# Reading side-chain changes in a nanobody against a nucleoside diphosphate kinase regulator

The binder covered a mostly helical surface of the nucleoside diphosphate kinase regulator from Alphaproteobacteria. One helix presented charged side chains among small and hydrophobic ones, and a short helical turn and nearby loop residues completed the site. The binder was a 118-residue nanobody (VHH), numbered here sequentially along its chain, as is the target.

Target sequence: MSPENNPIPSKDEPPVFFDADHAARLQDLAFAVSERIPEISDRILREIERATVVPAGSLPAHVVSIGSSVTYRDNALDRVQSVTLVMPADADIGAKRVSVLTPIGAALIGLSEGAEISWATRGGEVRWLTVLEVTPAA

Starting nanobody: QVKLEESGGGLVQAGGSLRLSCAASGSISSFNVVGWFRQAPGKEREFVADIISRNDRTYYADSVKGRFTIYRDNYKNTVYLQMNSLKPEDTAVYYCNAYSAEKQESYWGQGTQVTVSS

Computed backbone of the complex, before any changes:
């Protein structure tokens, strides 16, 4: 019997998916910032290592990627939030554009709709989120 | 007080070339990522290319791959964007951006106009 033919994602470690080009770019970015923001860098690198990497341009629309609009629930606050996930240059808190190099951005990248995952706030508190809806970049 | 200064824009015929320069008031290599973005009238600003300071790896938007080259010259403290085989669709204001993980901030230049006539 194949033990993992169609595994159900765990709460602590849901499956993640990356486009091959984005995986390479994010890996280089994570290494580039590792001395200053090691916790974010380490998280991104771990997610890439365990990810299913698909050919460039083949990432399903329901998977969070750079440019995606993501609606998620912060389970601790019982609040729904909507953000657009972006590279650092495009970050704009007032427009809800959140950098991949933030705790929430690193937690969201690569997740599918319906996934749950933990993340640490900047103050070190562990929280959980649920991805409710993903809209790909326009 | 970080300052970025772009230069090298101008008017060029389709098929022509331009080289843009981005210089910083401090060391350009102190930024983790330096890149170029562009904004055409009525459109959102879009990514063009960047270079990772740690390993000089480069990344490009699909629309410019094979035509544009980003590179760094540490002696001149400058990041360049060589633009070849220019098309009218490349007409835009081009902005340099530099990201510092130390400051957790991006810095933008004022922009330089590139106009490609057919």
């Amino acid at each position: 019997m194949s033990p993992e033919n169609n595994p159900i994602p765990s709460k602590d470690e849901p499956p993640v998916f990356f486009d091959a080009d984005h995986a390479a770019r994010l890996q280089d970015l994570a290494f580039a910032v590792s001395e200053r923001i090691p916790e974010i860098s380490d998280r991104i690198l771990r997610e890439i290592e365990r990810a299913t990497v698909v050919p460039a341009g083949s990432l399903p629309a329901h998977v969070v990627s750079i440019g995606s609009s993501v609606t998620y629930r912060d389970n601790a606050l019982d609040r729904v939030q909507s953000v657009t996930l972006v590279m650092p240059a495009d970050a704009d808190i007032g427009a809800k554009r959140v950098s991949v190099l933030t705790p929430i951005g690193a937690a969201l990248i690569g997740l599918s709709e319906g996934a749950e995952i933990s993340w640490a706030t900047r103050g070190g508190e562990v929280r959980w989120l649920t991805v409710l809806e993903v809209t790909p970049a326009a | 007080q970080v300052k970025l200064e772009e230069s090298g824009g101008g008017l060029v015929q389709a098929g022509g070339s331009l080289r843009l320069s981005c210089a910083a008031s401090g060391s350009i290599s102190s930024f983790n990522v330096v890149g170029w973005f562009r904004q055409a009238p009525g459109k959102e600003r879009e990514f063009v290319a960047d270079i990772i300071s740690r390993n000089d790896r480069t990344y490009y938007a699909d629309s410019v791959k094979g035509r544009f080259t980003i590179y760094r010259d540490n002696y001149k403290n400058t990041v360049y964007l060589q633009m070849n085989s220019l098309k009218p669709e490349d007409t835009a204001v081009y902005y340099c951006n530099a990201y510092s993980a130390e400051k957790q901030e991006s810095y933008w230049g004022q922009g330089t106009q590139v106009t490609v006539s057919s």

At the start, the binder's CDR2 faced target A24, R25, D28, F31 and A32, while CDR1 touched target A32 and V33. CDR3 reached target V33, R36, P88, A89 and L101, and the framework met target R25, A89 and D90.

All structures and outcomes here were computed, and no affinity was measured. Each candidate was built on the current lead, initially the starting nanobody, and compared with it.

## 1. Y99->S

Scoring Y99->S suggested much poorer binding to the target. In CDR3, the tyrosine had rested against target P88 and L101, whereas the serine candidate could not be placed reliably. Serine probably offered too little surface to cover this hydrophobic patch.

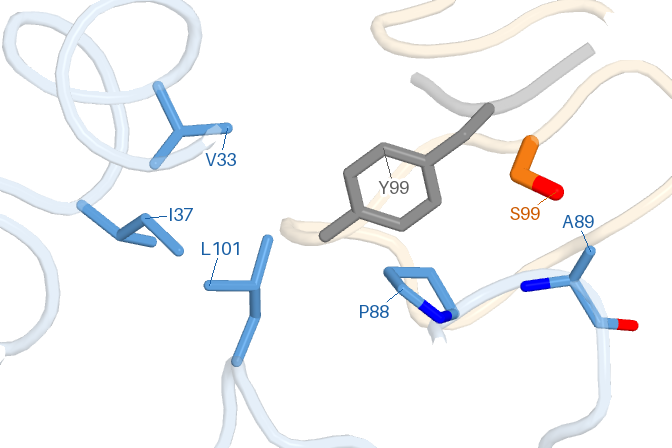
Y99->S near target P88, A89 and L101, with the old side chain gray, the new one orange and target residues blue. The close-ups each come from a single predicted structure, whose polar contacts are dashed; the discussion ignores those that don't recur across predictions.

## 2. A101->P

Per the model, A101->P probably lowered affinity sharply. This CDR3 alanine had nestled against target V33 and R36, and no dependable binding mode emerged with proline. Its ring adds bulk and restricts the backbone, either of which may have spoiled a close fit.

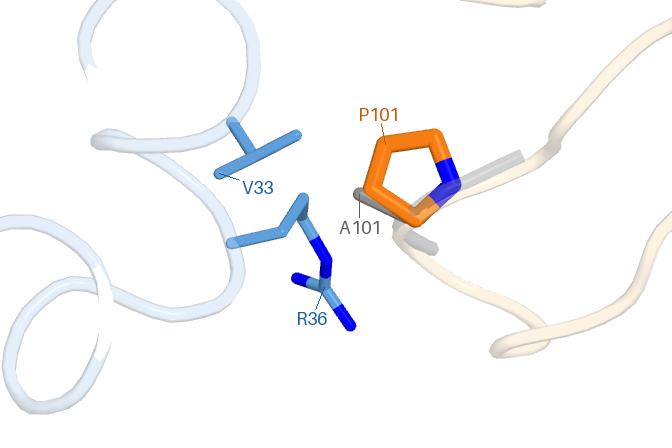
A101->P laid onto the earlier pose, with target V33 and R36.

## 3. V34->L + E102->A + S106->Q

With V34->L + E102->A + S106->Q in place, predicted binding was weaker than for the current lead, and the nanobody sat differently on the target. In CDR3, alanine lost the contact that E102 had made with target R36. S106 had grazed target P88 and A89, while its replacement brushed target V80. CDR1 position 34 had no steady contact in either form. Removing an acid beside an arginine may have hurt, but no substitution was isolated.

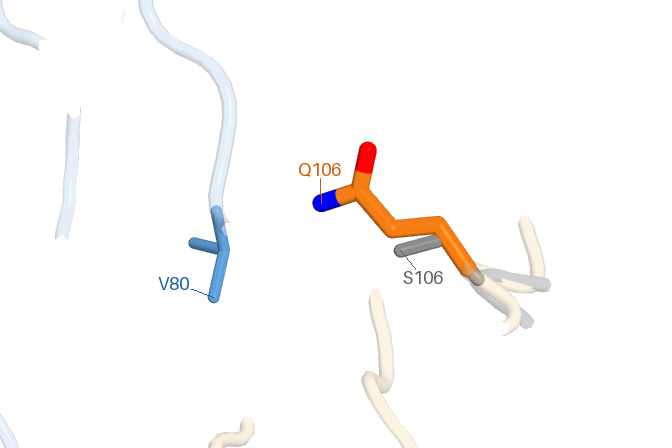
S106->Q near target V80, with the old binder laid onto the new pose.

## 4. R54->V

R54->V was evaluated for its effect on binding, and the prediction was strongly favorable. The CDR2 arginine had lain against target F31 and A32 and hydrogen-bonded to the F31 backbone. Valine kept only the A32 contact, but binder I52 now leaned on target D28. A compact side chain may have let the loop settle against the helix without the cost of ordering a long, charged one. This candidate became the current lead.

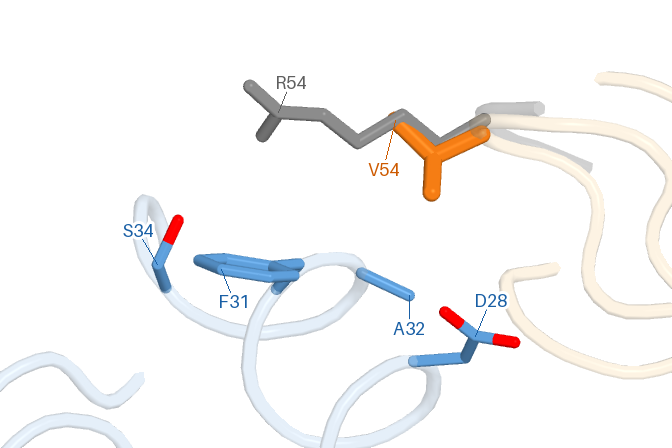
R54->V with target D28, F31, A32 and S34.

## 5. N55->H + Y59->D + Y99->R

The modelled verdict on N55->H + Y59->D + Y99->R was that the nanobody bound far worse, with no trustworthy placement. In CDR2, N55 and Y59 had both hydrogen-bonded to target D28, and Y59 had also engaged target A24 and R25. The candidate put an acid near D28 and a charge where Y99 had covered target P88 and L101. Both looked chemically unsuitable, though their effects could not be separated.

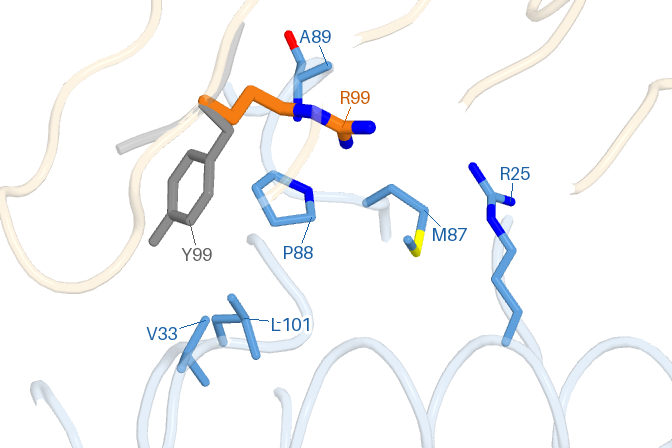
Y99->R laid onto the earlier pose, with target R25, P88, A89 and L101 among the residues drawn.

## 6. N32->D + I52->L + R57->P

Scoring N32->D + I52->L + R57->P suggested better binding. In CDR1, aspartate traded a hydrogen bond to the target A32 backbone for a salt bridge with target R36, still touching target V33. In CDR2, leucine preserved isoleucine's packing against target D28 and L29, while proline stayed against D28 without arginine's salt bridge.

Binder A101 gained contact with target I37. Meanwhile, binder N55 lost its hydrogen bond to target D28, Y59 its bond to the target A24 backbone, and E102 its salt bridge with target R36. Better shape fit may have outweighed these losses, but this result alone credited no single change. All three were carried forward.

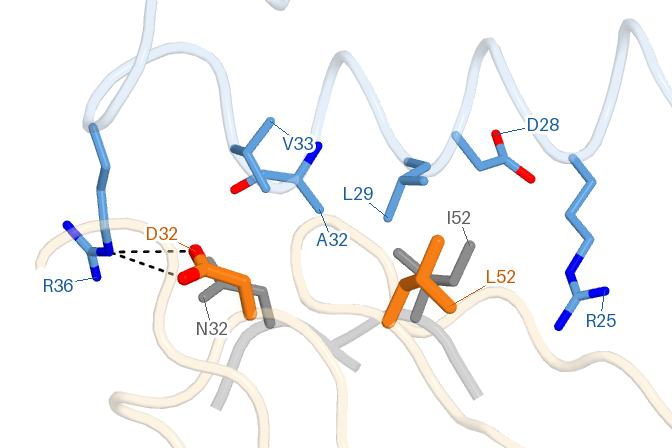
I52->L and N32->D with target R25, D28, L29, A32, V33 and R36.

## 7. V33->A

Per the model, V33->A probably weakened affinity greatly. The binder's V33, in CDR1, had only skimmed target L29, and alanine made no lasting contact. The salt bridge from framework R45 to target D90 also disappeared. The direct contact hardly explained so large a drop, so valine may have been supporting the binder's own loops.

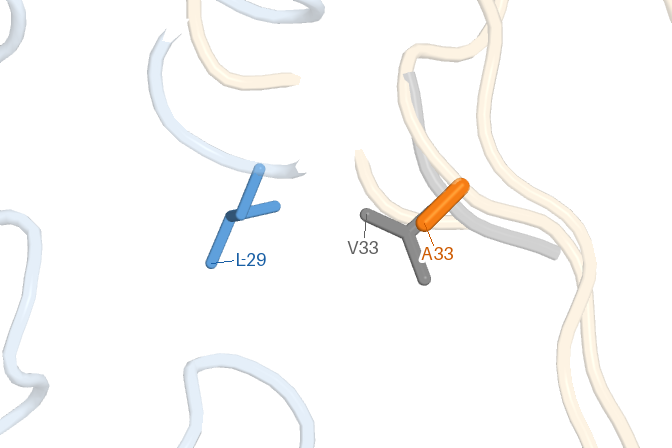
Binder V33->A near target L29.

## 8. E102->P

With E102->P in place, binding was expected to be weaker than for the current lead. Proline touched target R36 as glutamate had, but neighboring A101 lost its contact with that arginine. Binder Q104 gained a hydrogen bond to the target L101 backbone, and R45 lost its bridge to target D90. As with alanine earlier, the missing negative charge may have mattered, and proline may also have reshaped CDR3.

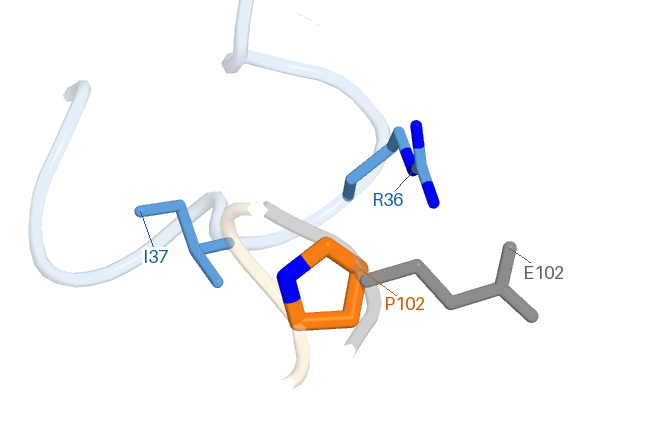
E102->P with target R36 and I37.

## 9. D50->E + P57->R + S106->V

D50->E + P57->R + S106->V was assessed, and the computed call was strongly unfavorable. In CDR2, glutamate retained the salt bridge with target R25, and arginine restored one with target D28. Valine pressed against target A89, which serine had only grazed.

Binder N97 exchanged packing on A89 for a hydrogen bond to its backbone, F37 reached target D90, and Q104 bonded to the target L101 backbone. These apparent gains left the outcome unexplained, a reminder that added contacts need not mean a better fit.

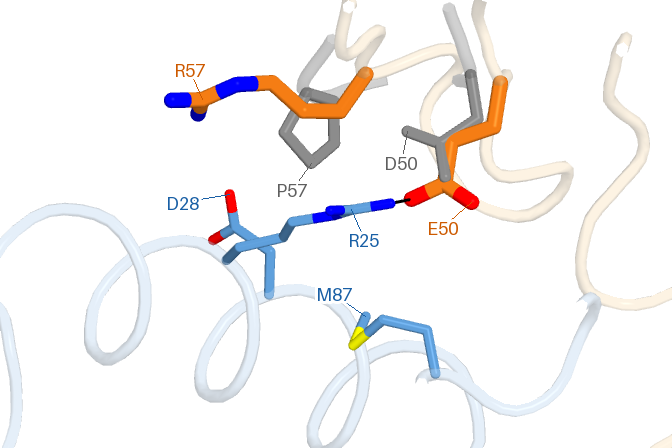
D50->E and P57->R with target R25, D28 and M87.

## 10. Y59->I

The prediction for Y59->I was that it made the nanobody bind far worse. Tyrosine had lain against target R25 and D28 while hydrogen-bonding to D28, and the isoleucine complex had no convincing arrangement. A branched aliphatic side chain offers neither a flat ring nor a hydroxyl, and either absence could have mattered.

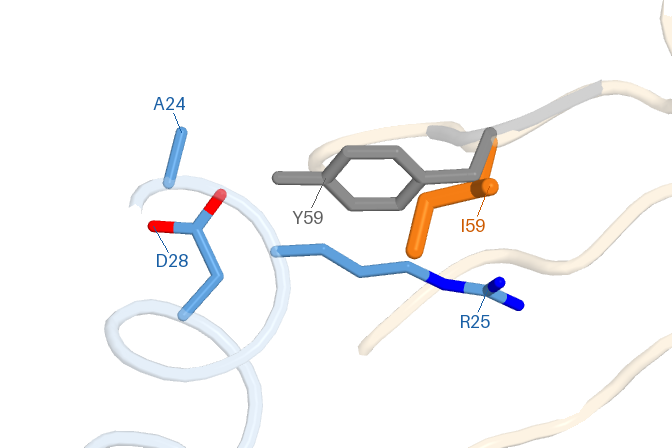
Y59->I laid onto the earlier pose, with target A24, R25 and D28.

## 11. F31->L + P57->R + S100->T

Scoring F31->L + P57->R + S100->T suggested much poorer binding. Binder positions 31 in CDR1 and 100 in CDR3 had no consistent target contact before or after. Arginine again replaced proline's packing with a salt bridge to target D28, while R45 lost its bridge to target D90. The repeat hinted that proline suited position 57, though indirect effects of the other substitutions remained possible.

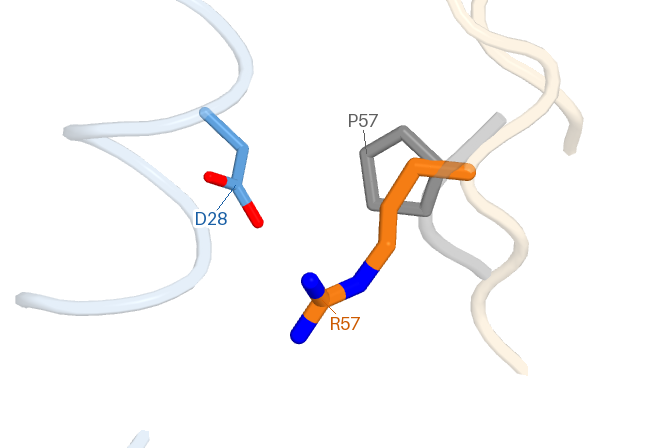
P57->R beside target D28.

## 12. D32->E + Y59->L + S106->L

Per the model, D32->E + Y59->L + S106->L probably reduced affinity severely, and the binding mode became uncertain. The candidate lengthened the acid facing target R36, enlarged a residue at the edge of target P88 and A89, and removed the tyrosine bonded to target D28. Given the isoleucine result, losing Y59 was a plausible cause, though not an isolated one.

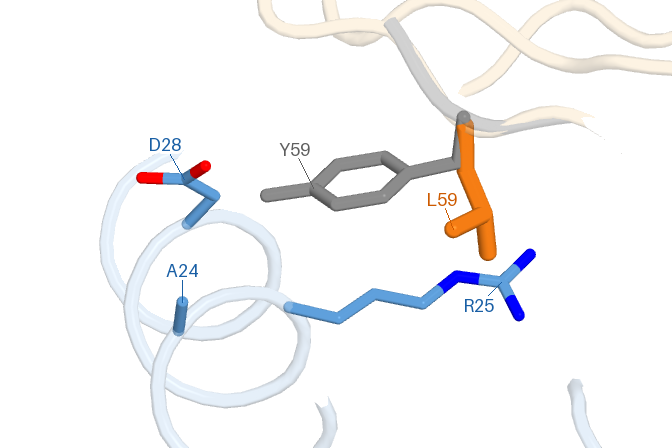
Y59->L laid onto the earlier pose, with target A24, R25 and D28.

## 13. Y59->F

With Y59->F in place, modelled binding was far weaker than for the current lead. The ring still lay against target R25 and D28, but the hydrogen bond to D28 was gone. Binder L52 lost contact with target L29 and R45 with target D90, although E102 regained its salt bridge with target R36. Since only the hydroxyl was removed, that group appeared central to tyrosine's role, consistent with aspartate, isoleucine and leucine all lacking it.

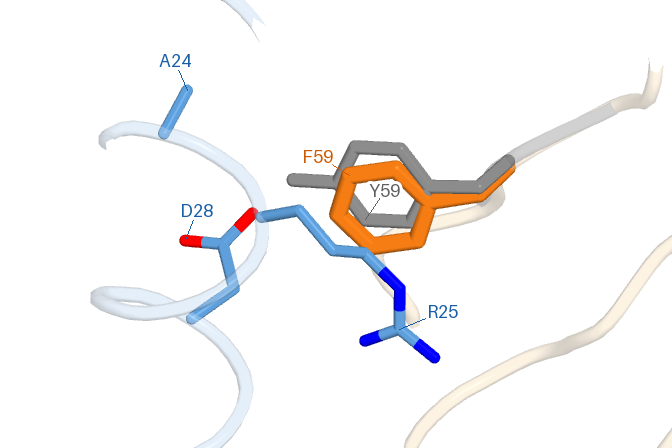
Y59->F with target A24, R25 and D28.

## 14. D32->N

D32->N was evaluated, and its predicted effect on binding was favorable. Restoring asparagine gave up the salt bridge with target R36, recovered the hydrogen bond to the target A32 backbone and kept contact with target V33. Binder Y59 again bonded to the target A24 backbone, and Q104 reached target I37. An amide can donate to a backbone carbonyl where a carboxylate cannot, which may explain the preference.

The R45 bridge to target D90 vanished here too, so its loss did not by itself signal a poorer design. This candidate became the current lead, implying that the gain in candidate 6 came from I52->L, R57->P or both.

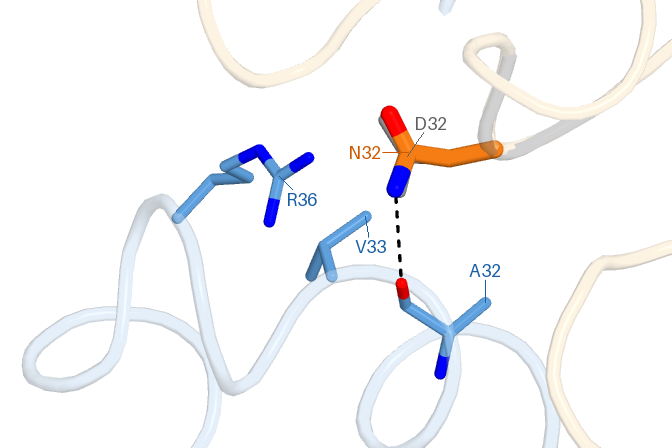
D32->N with target A32, V33 and R36.

## 15. A101->R

The computed annotation for A101->R was much worse binding. Alanine had fitted against target V33, R36 and I37, whereas the arginine candidate found no reliable position. It probably crowded this spot and brought positive charge near R36. Together with the proline result, this pointed to a tight space suited to alanine.

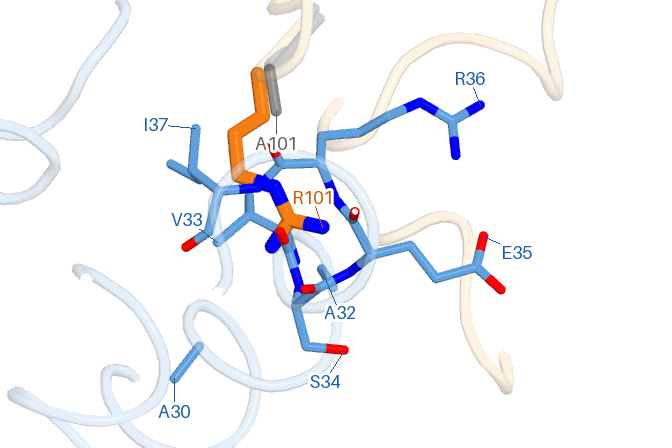
A101->R laid onto the earlier pose, with the target helix including V33 and R36, and neighboring I37.

## What the predictions favor

The best design overall was candidate 14, which differed from the start by I52->L + R54->V + R57->P. Its predicted binding was far better, and its interface was modelled with confidence.

Final nanobody: QVKLEESGGGLVQAGGSLRLSCAASGSISSFNVVGWFRQAPGKEREFVADILSVNDPTYYADSVKGRFTIYRDNYKNTVYLQMNSLKPEDTAVYYCNAYSAEKQESYWGQGTQVTVSS

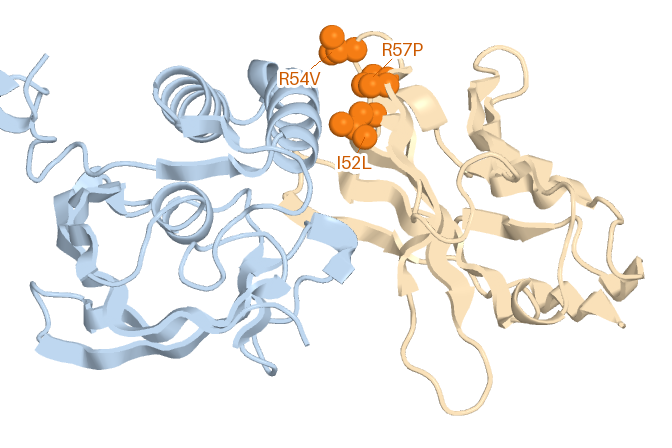
The final complex, with the target pale blue, the binder pale orange and side chains that differ from the start as orange spheres.

Along the target's helix, the predictions favored compact, nonpolar CDR2 residues: valine at 54, and leucine at 52 together with proline at 57 near target D28 and L29. Polar groups were favored in specific places: the binder's Y59 hydroxyl at target D28 and its N32 amide at the target A32 backbone. Binder D50 paired with target R25 in the final design.

In CDR3, the predictions favored tyrosine at 99 over target P88 and L101, alanine at 101 against target V33, R36 and I37, and glutamate at 102 beside R36. Framework F37 and W108, with N97, covered target A89, although these were never varied.

The changes to avoid were replacing either tyrosine, enlarging A101, putting proline at 102 and trimming the binder's V33. Extra salt bridges were no dependable route to better predicted binding on this surface, which seemed to reward close fit and well-placed hydrogen bonds.